# A helical minibinder against a Dismasvirus tail assembly chaperone

An exposed leucine sits on a helix of the Dismasvirus tail assembly chaperone, a hydrophobic spot in a site ringed by charged side chains and acidic loops. A 93-residue minibinder lays its second and third helices across this surface. All structures here are predicted, and every effect on binding is computed from them rather than measured.

Target sequence: MKTLTVAEFTEALDQVVQERGPDYVYQKEAGGDCFYSTPDGQPDCVVGAVLAKIAPEVFESLALLEAEVDDGNGGLCRAPAGGIIKFVRGYGDDEDARYAPHHLMEAESRDLAQALLALQTSQDVGETWGEARREFIGRLRSKAELVAA

Starting binder: MSVKEQVERYIKLAERISSIISAQVDNEAVNFNLLHIDLKVEKVKKKRKQPLTQKELRSHLKLLINAIKDTIRKLKKVDPKLSEEMAKLVEGN

Co-folded model of the target and the binder:
């Protein structure tokens, strides 16, 4: 089981944002859903891109959950795997069989879990990857600043 | 009802649910889900130079509804009576 750390995730997030540019807005499919992976199994959303760098086995498991399936009418369809927190130990829905992979990862701290949620929320509402990164970092620093004040 | 009006209704519902649950429940998993709701509300209320588009409003609405439903589901394992009461508020919205 992969344990996510602030240092490792932040470094990869910096690389992902640099590669796509801080002004990049994630391009949602026609249904408005956010996916970790493209239909051909490549990294798609910001979280998928980071996981492909630092936890490729986790990324592949999420991509498998998002794989195209027969729609029953001669076509293909797919559904998103769901919010990232559902796949972090202790934060997922342990009794929902759809989230059987909810033990895919651990977060080293509750602050990191909160930062992951802020990152994904920012992207999912259409903010840029630069803004999403700032929200991620802000959740880690804002708690420390509030305690110190 | 327009998407904007639906978002406004669900913000009020989200705030009401978060307030009721936080006052009656002290459970780590439920409290984390309340943060999920609060973040979605925060994003809708963020100051902007331009109004949200219809597409953006639909995205916010979907995320709000899902955060509320996930919280009610998590609450069911801790306080099933309160979970049922919150589900009735959603149905009446």
């Amino acid at each position: 089981m992969k344990t996510l750390t602030v240092a490792e995730f932040t470094e990869a997030l910096d690389q992902v944002v640099q590669e796509r540019g801080p002004d990049y807005v994630y391009q949602k499919e026609a249904g408005g859903d956010c996916f970790y992976s493209t239909p051909d199994g490549q990294p798609d959303c910001v979280v998928g891109a980071v996981l492909a760098k630092i936890a490729p086995e986790v990324f592949e498991s999420l991509a498998l959950l998002e794989a195209e399936v027969d729609d029953g009418n001669g076509g293909l369809c797919r559904a998103p795997a769901g919010g990232i927190i559902k796949f972090v130990r202790g934060y997922g829905d342990d009794e929902d069989a759809r989230y059987a992979p909810h033990h895919l990862m651990e977060a080293e701290s509750r602050d990191l879990a909160q930062a992951l949620l802020a990152l994904q929320t920012s992207q999912d509402v259409g903010e840029t990857w630069g803004e999403a990164r700032r929200e991620f970092i802000g959740r880690l620093r804002s708690k420390a600043e509030l305690v110190a004040a | 009802m327009s998407v904007k009006e639906q978002v406004e209704r669900y913000i009020k519902l989200a705030e009401r649910i978060s307030s009721i649950i936080s006052a009656q429940v002290d459970n780590e998993a439920v409290n984390f889900n309340l943060l999920h709701i609060d973040l979605k509300v925060e994003k809708v209320k963020k100051k902007r130079k331009q109004p949200l588009t219809q597409k953006e409003l639909r995205s916010h609405l979907k995320l709000l509804i899902n955060a509320i439903k996930d919280t009610i589901r998590k609450l069911k394992k801790v306080d099933p009576k309160l979970s049922e009461e919150m589900a009735k508020l959603v149905e009446g919205n």

Binder helix 2 runs over that leucine, target L117, while helix 3 faces mostly loops. Each round edits the working design, meaning the best binder so far.

## The acidic flanks and the leucine between them

Round 1 makes K43Q/K74T. Binder K43, on helix 2, packs against target S122 and forms salt bridges with E127 and E135; binder K74, on helix 3, hydrogen-bonds to the backbone of target Y91 and G92. Against the starting design, the pair is predicted to make a far poorer binder, and is dropped. No reliable pose emerges. Losing the charge beside the glutamates is a plausible cause, though either edit could be responsible.

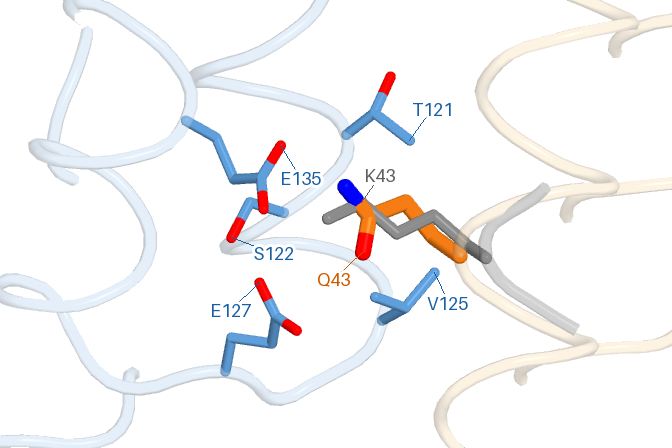
K43Q near target S122, E127 and E135, with the old side chain gray, the new one orange and target residues blue. Dashes in these pictures mark polar contacts in a single prediction; a bond that most other predictions lack is treated as absent in the text.

Round 2 makes I65K/K74M on helix 3. Binder I65 has no lasting target contact, and K74 holds the loop backbone just described. The variant is predicted to bind tighter and becomes the working design. Binder M74 rests against target D93, K65 finds no steady partner, and binder K62 gains a hydrogen bond to the backbone of target G31. Packing may suit this loop better than hydrogen bonding, but the two edits cannot be separated.

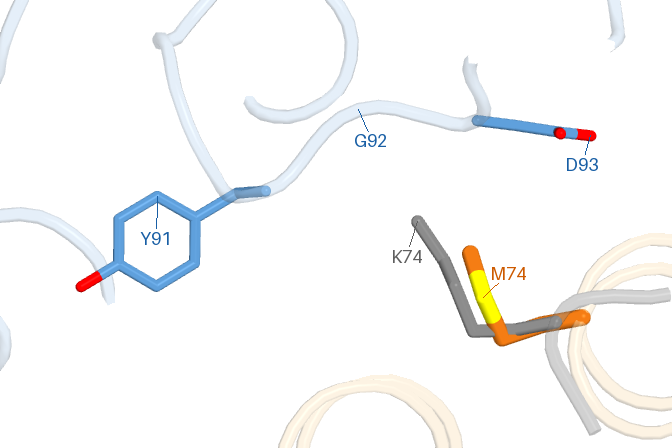
K74M beside target Y91, G92 and D93.

Round 3 makes L39T/K43R on helix 2. Binder L39 lies on target L117, and binder K43 pairs with target E127 and E135. Set against the working design, modelled binding is far inferior, and the edits are discarded. The complex has no dependable arrangement. Threonine probably covers the leucine poorly, and arginine, though still positive, may not fit where lysine does.

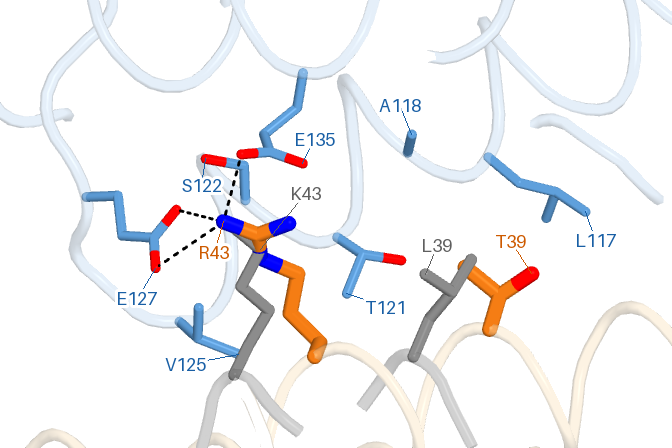
L39T and K43R with target L117, A118, E127 and E135.

Round 4 makes H60K/M74K on helix 3. Binder H60 leans on target V125 and hydrogen-bonds to its backbone, while binder M74 touches target D93. Predicted affinity decreases sharply, so the working design stands. The variant cannot be placed with confidence. Since the starting design docks with lysine at 74, suspicion falls more on K60, which would bring a charge against the target's valine.

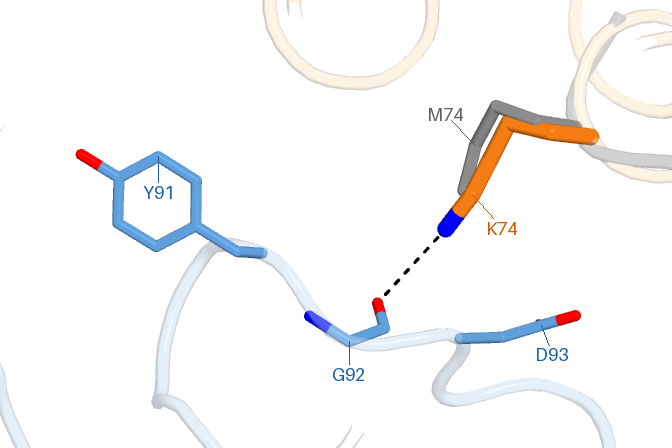
M74K beside target Y91, G92 and D93.

## The central helix and the D93 loop

Round 5 makes H36F/K77T. Binder H36, on helix 2, contacts target L117, and binder K77, on helix 3, lies against target E95. The prediction is a large loss of affinity, and neither edit is kept. There is no trustworthy pose to inspect. Phenylalanine might crowd the leucine, and threonine removes a positive charge from beside a very acidic loop.

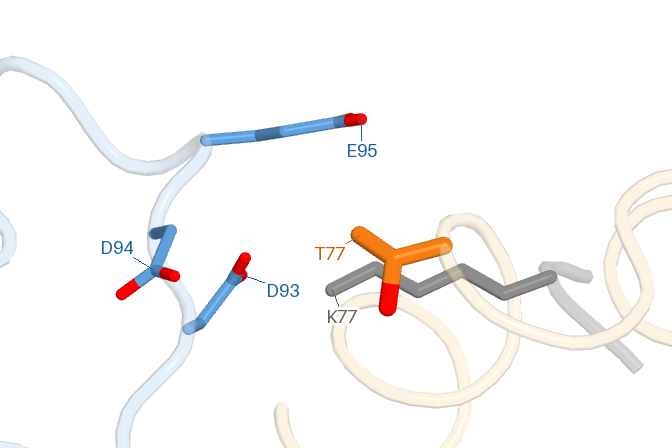
K77T next to target D93, D94 and E95.

Round 6 makes H36I/K77N, replacing the same neighbours of target L117 and E95. Binding is expected to fall steeply, and the pair is dropped. Binder I36 still meets L117, and N77 hydrogen-bonds to target D93. Binder L39 picks up target A118 and T121, but binder L35 leaves L117 and binder D70 loses its salt bridge to target K86. A branched side chain at 36 may shift how the helices sit, with the lost charge perhaps adding to the cost.

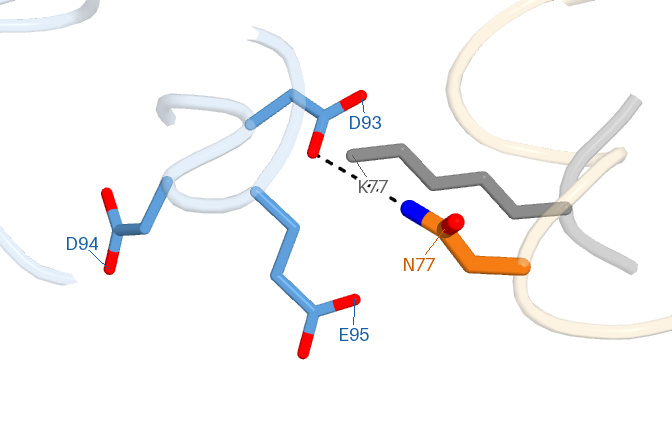
K77N next to target D93, D94 and E95.

## Around target V125 and L117

Round 7 makes V44G/L63S. Binder V44, on helix 2, only grazes target V125, whereas binder L63, on helix 3, covers target D124 and V125. The edits are predicted to leave a much poorer binder than the working design, and are set aside. No convincing complex forms. Serine gives up hydrophobic surface and glycine tends to loosen a helix, so either could contribute.

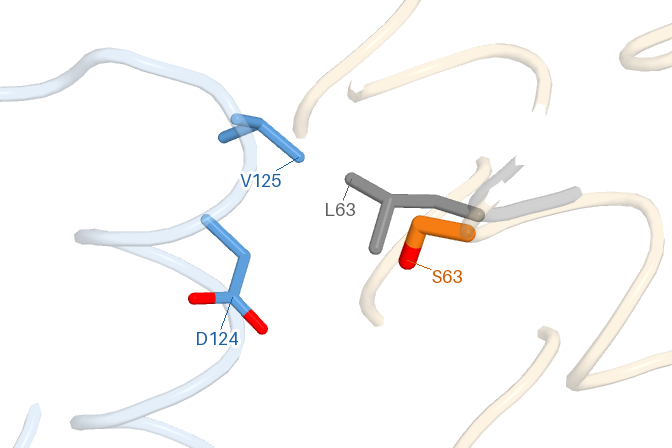
L63S beside target D124 and V125.

Round 8 makes R48M alone, late in helix 2, where the arginine has no consistent contact with the target. The variant binds tighter in the prediction and is carried forward. Methionine makes no steady contact either, and the only new feature is binder R73 approaching the like-charged target K86. The contacts do not explain this gain.

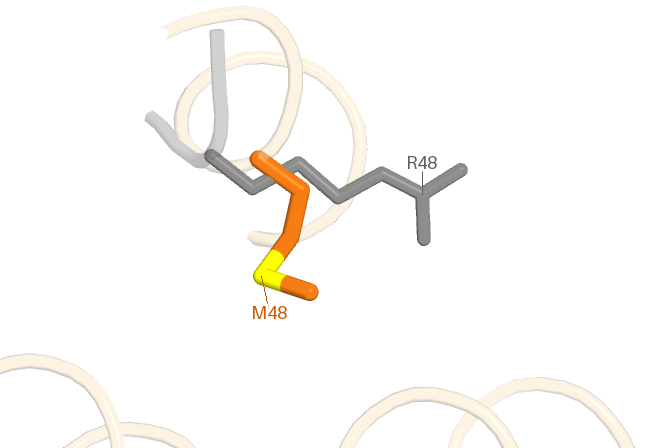
R48M, with no target residue near enough to draw.

Round 9 makes H36G/H60F, replacing the binder histidines that rest on target L117 and V125, respectively. Compared with the working design, computed binding is superior, and both edits are kept. Binder G36 just brushes L117, while F60 packs against V125. Glycine may give helix 2 room to settle, and phenylalanine offers the valine a wholly nonpolar face, but this round cannot divide the credit.

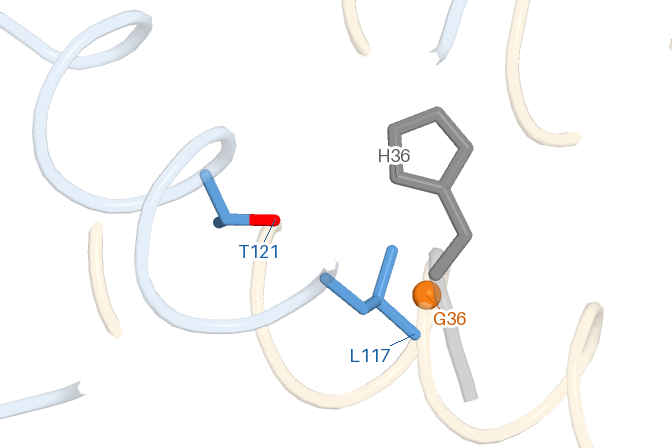
H36G near target L117 and T121.

## The charged rim

Round 10 makes A14G/S59D. Binder A14, on helix 1, has no regular target partner; binder S59, on helix 3, hydrogen-bonds to target K28 and the backbone of target G32. Predicted affinity is roughly maintained, and the working design stays. D59 only skims those residues, and packing is lost between binder K62 and target D33 and between binder K77 and target E95. These rim contacts seem to count for little, unless attraction to the target lysine compensates.

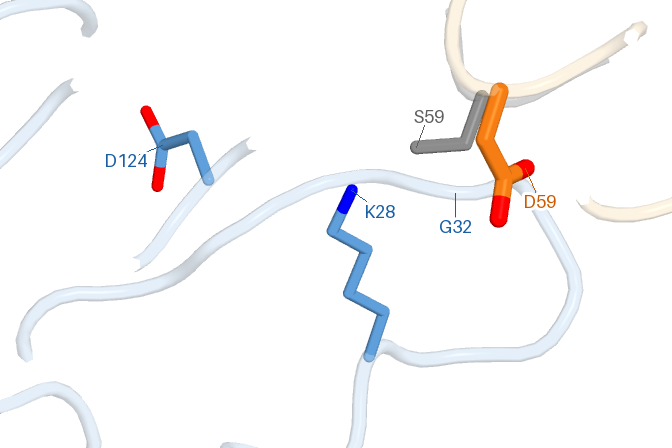
S59D with target K28, G32 and D124.

Round 11 makes E28D/L63E. Binder E28, on helix 2, hydrogen-bonds to target Y91 and pairs with target R110, while binder L63 covers target D124 and V125. The result is a predicted loss of affinity, so neither edit stays. The shorter D28 retains only the salt bridge. Binder E63 reaches target K28 but sits close to the negative D124, and binder S59 lets go of target G32. Lost packing and charge repulsion probably outweigh the new ion pair.

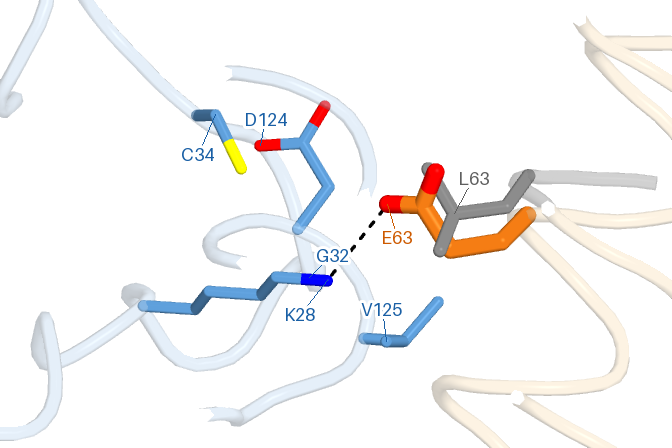
L63E among target K28, D124 and V125.

Round 12 makes R73E on helix 3, reversing a charge that pairs with target D93 and D96. Binding is expected to hold about level, and the working design keeps its arginine. The glutamate forms a salt bridge with target R98 instead. This stretch of the target offers partners of both signs, which likely explains the tolerance.

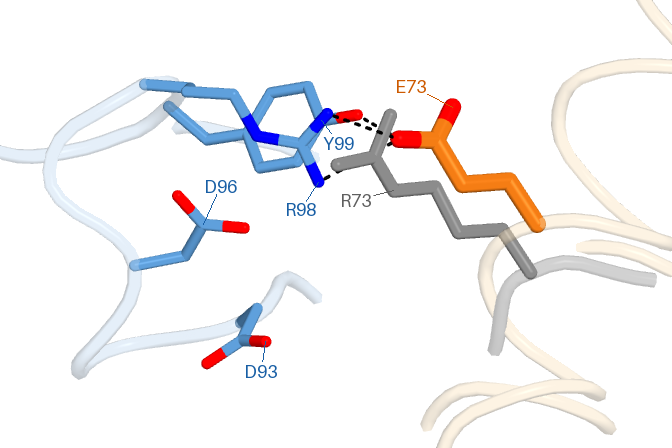
R73E with target D93, D96 and R98.

## The V125 to E127 turn

Round 13 makes K47I on helix 2, where the lysine lightly touches target V125, G126 and E127. The edit is predicted to leave the binder essentially unchanged, and is not adopted. Isoleucine settles on V125, and binder F32 gains contact with target R110. Extra packing at this edge apparently adds little.

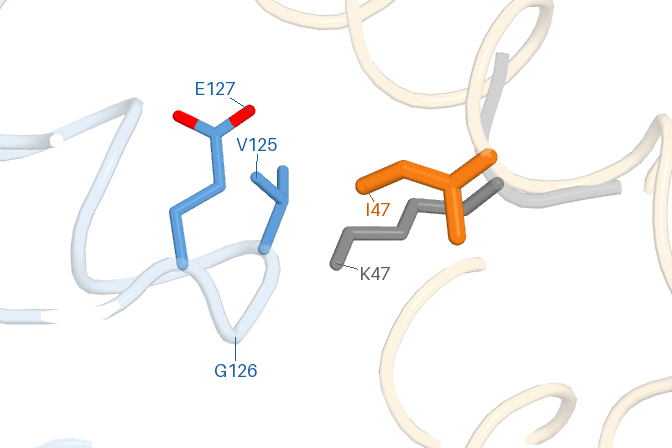
K47I beside target V125, G126 and E127.

Round 14 makes K47R/D70G, changing that same lysine and the helix 3 aspartate that pairs with target K86. The variant and the working design are predicted to bind about equally, so nothing is carried forward. Binder R47 hydrogen-bonds to the backbone of target V125, G70 has no stable contact, and binder K55 meets target A30. Either the salt bridge is dispensable or the new contacts offset it.

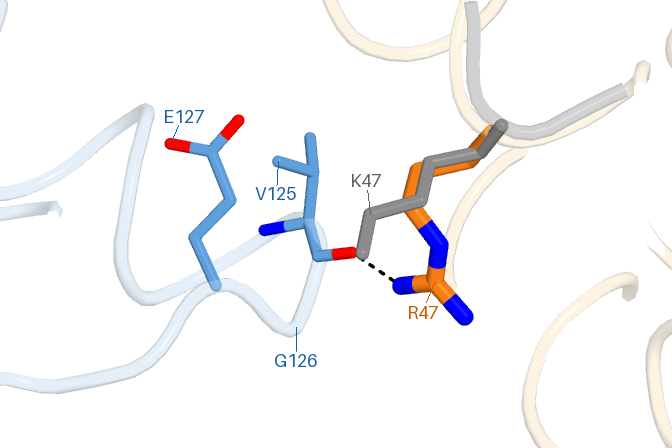
K47R beside target V125, G126 and E127.

## Facing target L117 and E95

Round 15 makes G36I alone, at the glycine that scarcely reaches target L117. Set against the working design, modelled binding is inferior, and glycine stays. Isoleucine does pack against L117, and binder L39 gains target T121, but binder E28 loses its hydrogen bond to target Y91. Added bulk probably nudges helix 2 out of position, a reading that also fits the phenylalanine and isoleucine variants of rounds 5 and 6.

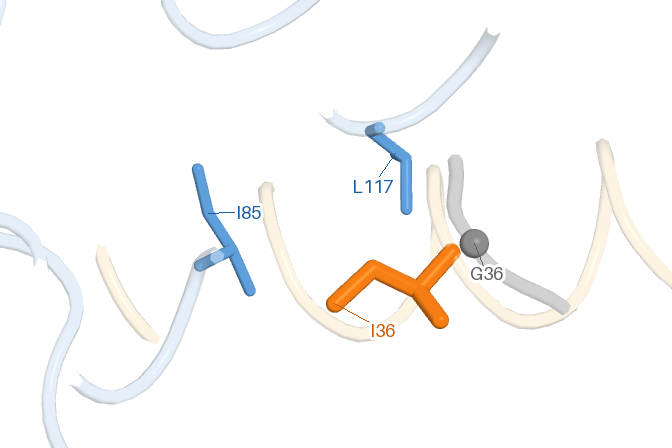
G36I near target I85 and L117.

Round 16 makes K77R, where the binder lysine pairs with target D93 and lies along E95. Binding is expected to hold roughly steady, and the lysine is retained. Arginine preserves those contacts and adds a salt bridge to E95. An exposed ion pair competes with water, which may be why it brings no clear benefit.

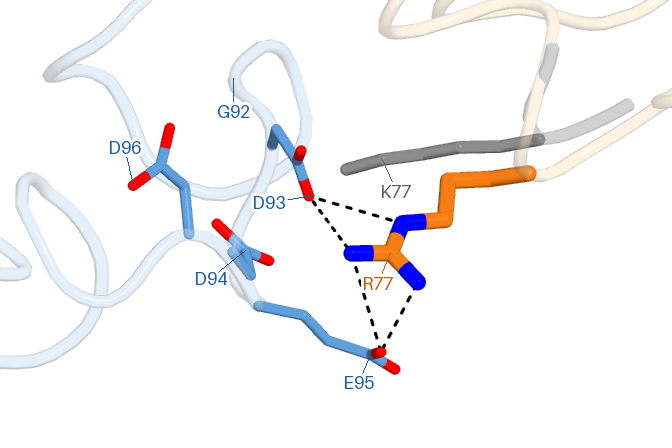
K77R along the target loop from G92 to D96.

## What the target wants

The best design carries H36G/R48M/H60F/I65K/K74M. It is predicted to bind far better than the start, with a confidently modelled interface.

Final binder: MSVKEQVERYIKLAERISSIISAQVDNEAVNFNLLGIDLKVEKVKKKMKQPLTQKELRSFLKLLKNAIKDTIRMLKKVDPKLSEEMAKLVEGN

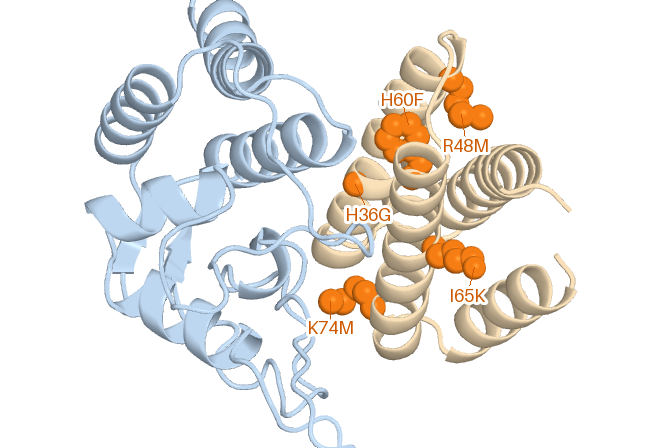
The whole final complex, with the target pale blue, the binder pale orange and side chains that differ from the start as orange spheres.

The predictions favor a hydrophobic centre. Binder F32, never edited here, sits among target I85, Y91, A113 and Q114, while binder L35 and L39 cover target L117. Beside them, position 36 does better as glycine than as isoleucine. On helix 3, binder F60 and L63 give target V125 nonpolar partners.

Around that centre, they favor lysine at binder 43, facing target E127 and E135, and methionine at 74 with lysine or arginine at 77, facing the target's D93 loop. Binder E28 has the length to reach both target Y91 and R110. Methionine at binder 48 helps for no evident reason, and binder positions 47, 59, 70 and 73 tolerate the substitutions tried.

On the binder, the predictions argue against bulk at 36, polar or charged replacements for L39 and L63, lysine at 60, replacing K43, and removing the charge at 77. Apart from isoleucine at 36, these cautions rest on paired edits, so the share owed to each position remains an inference.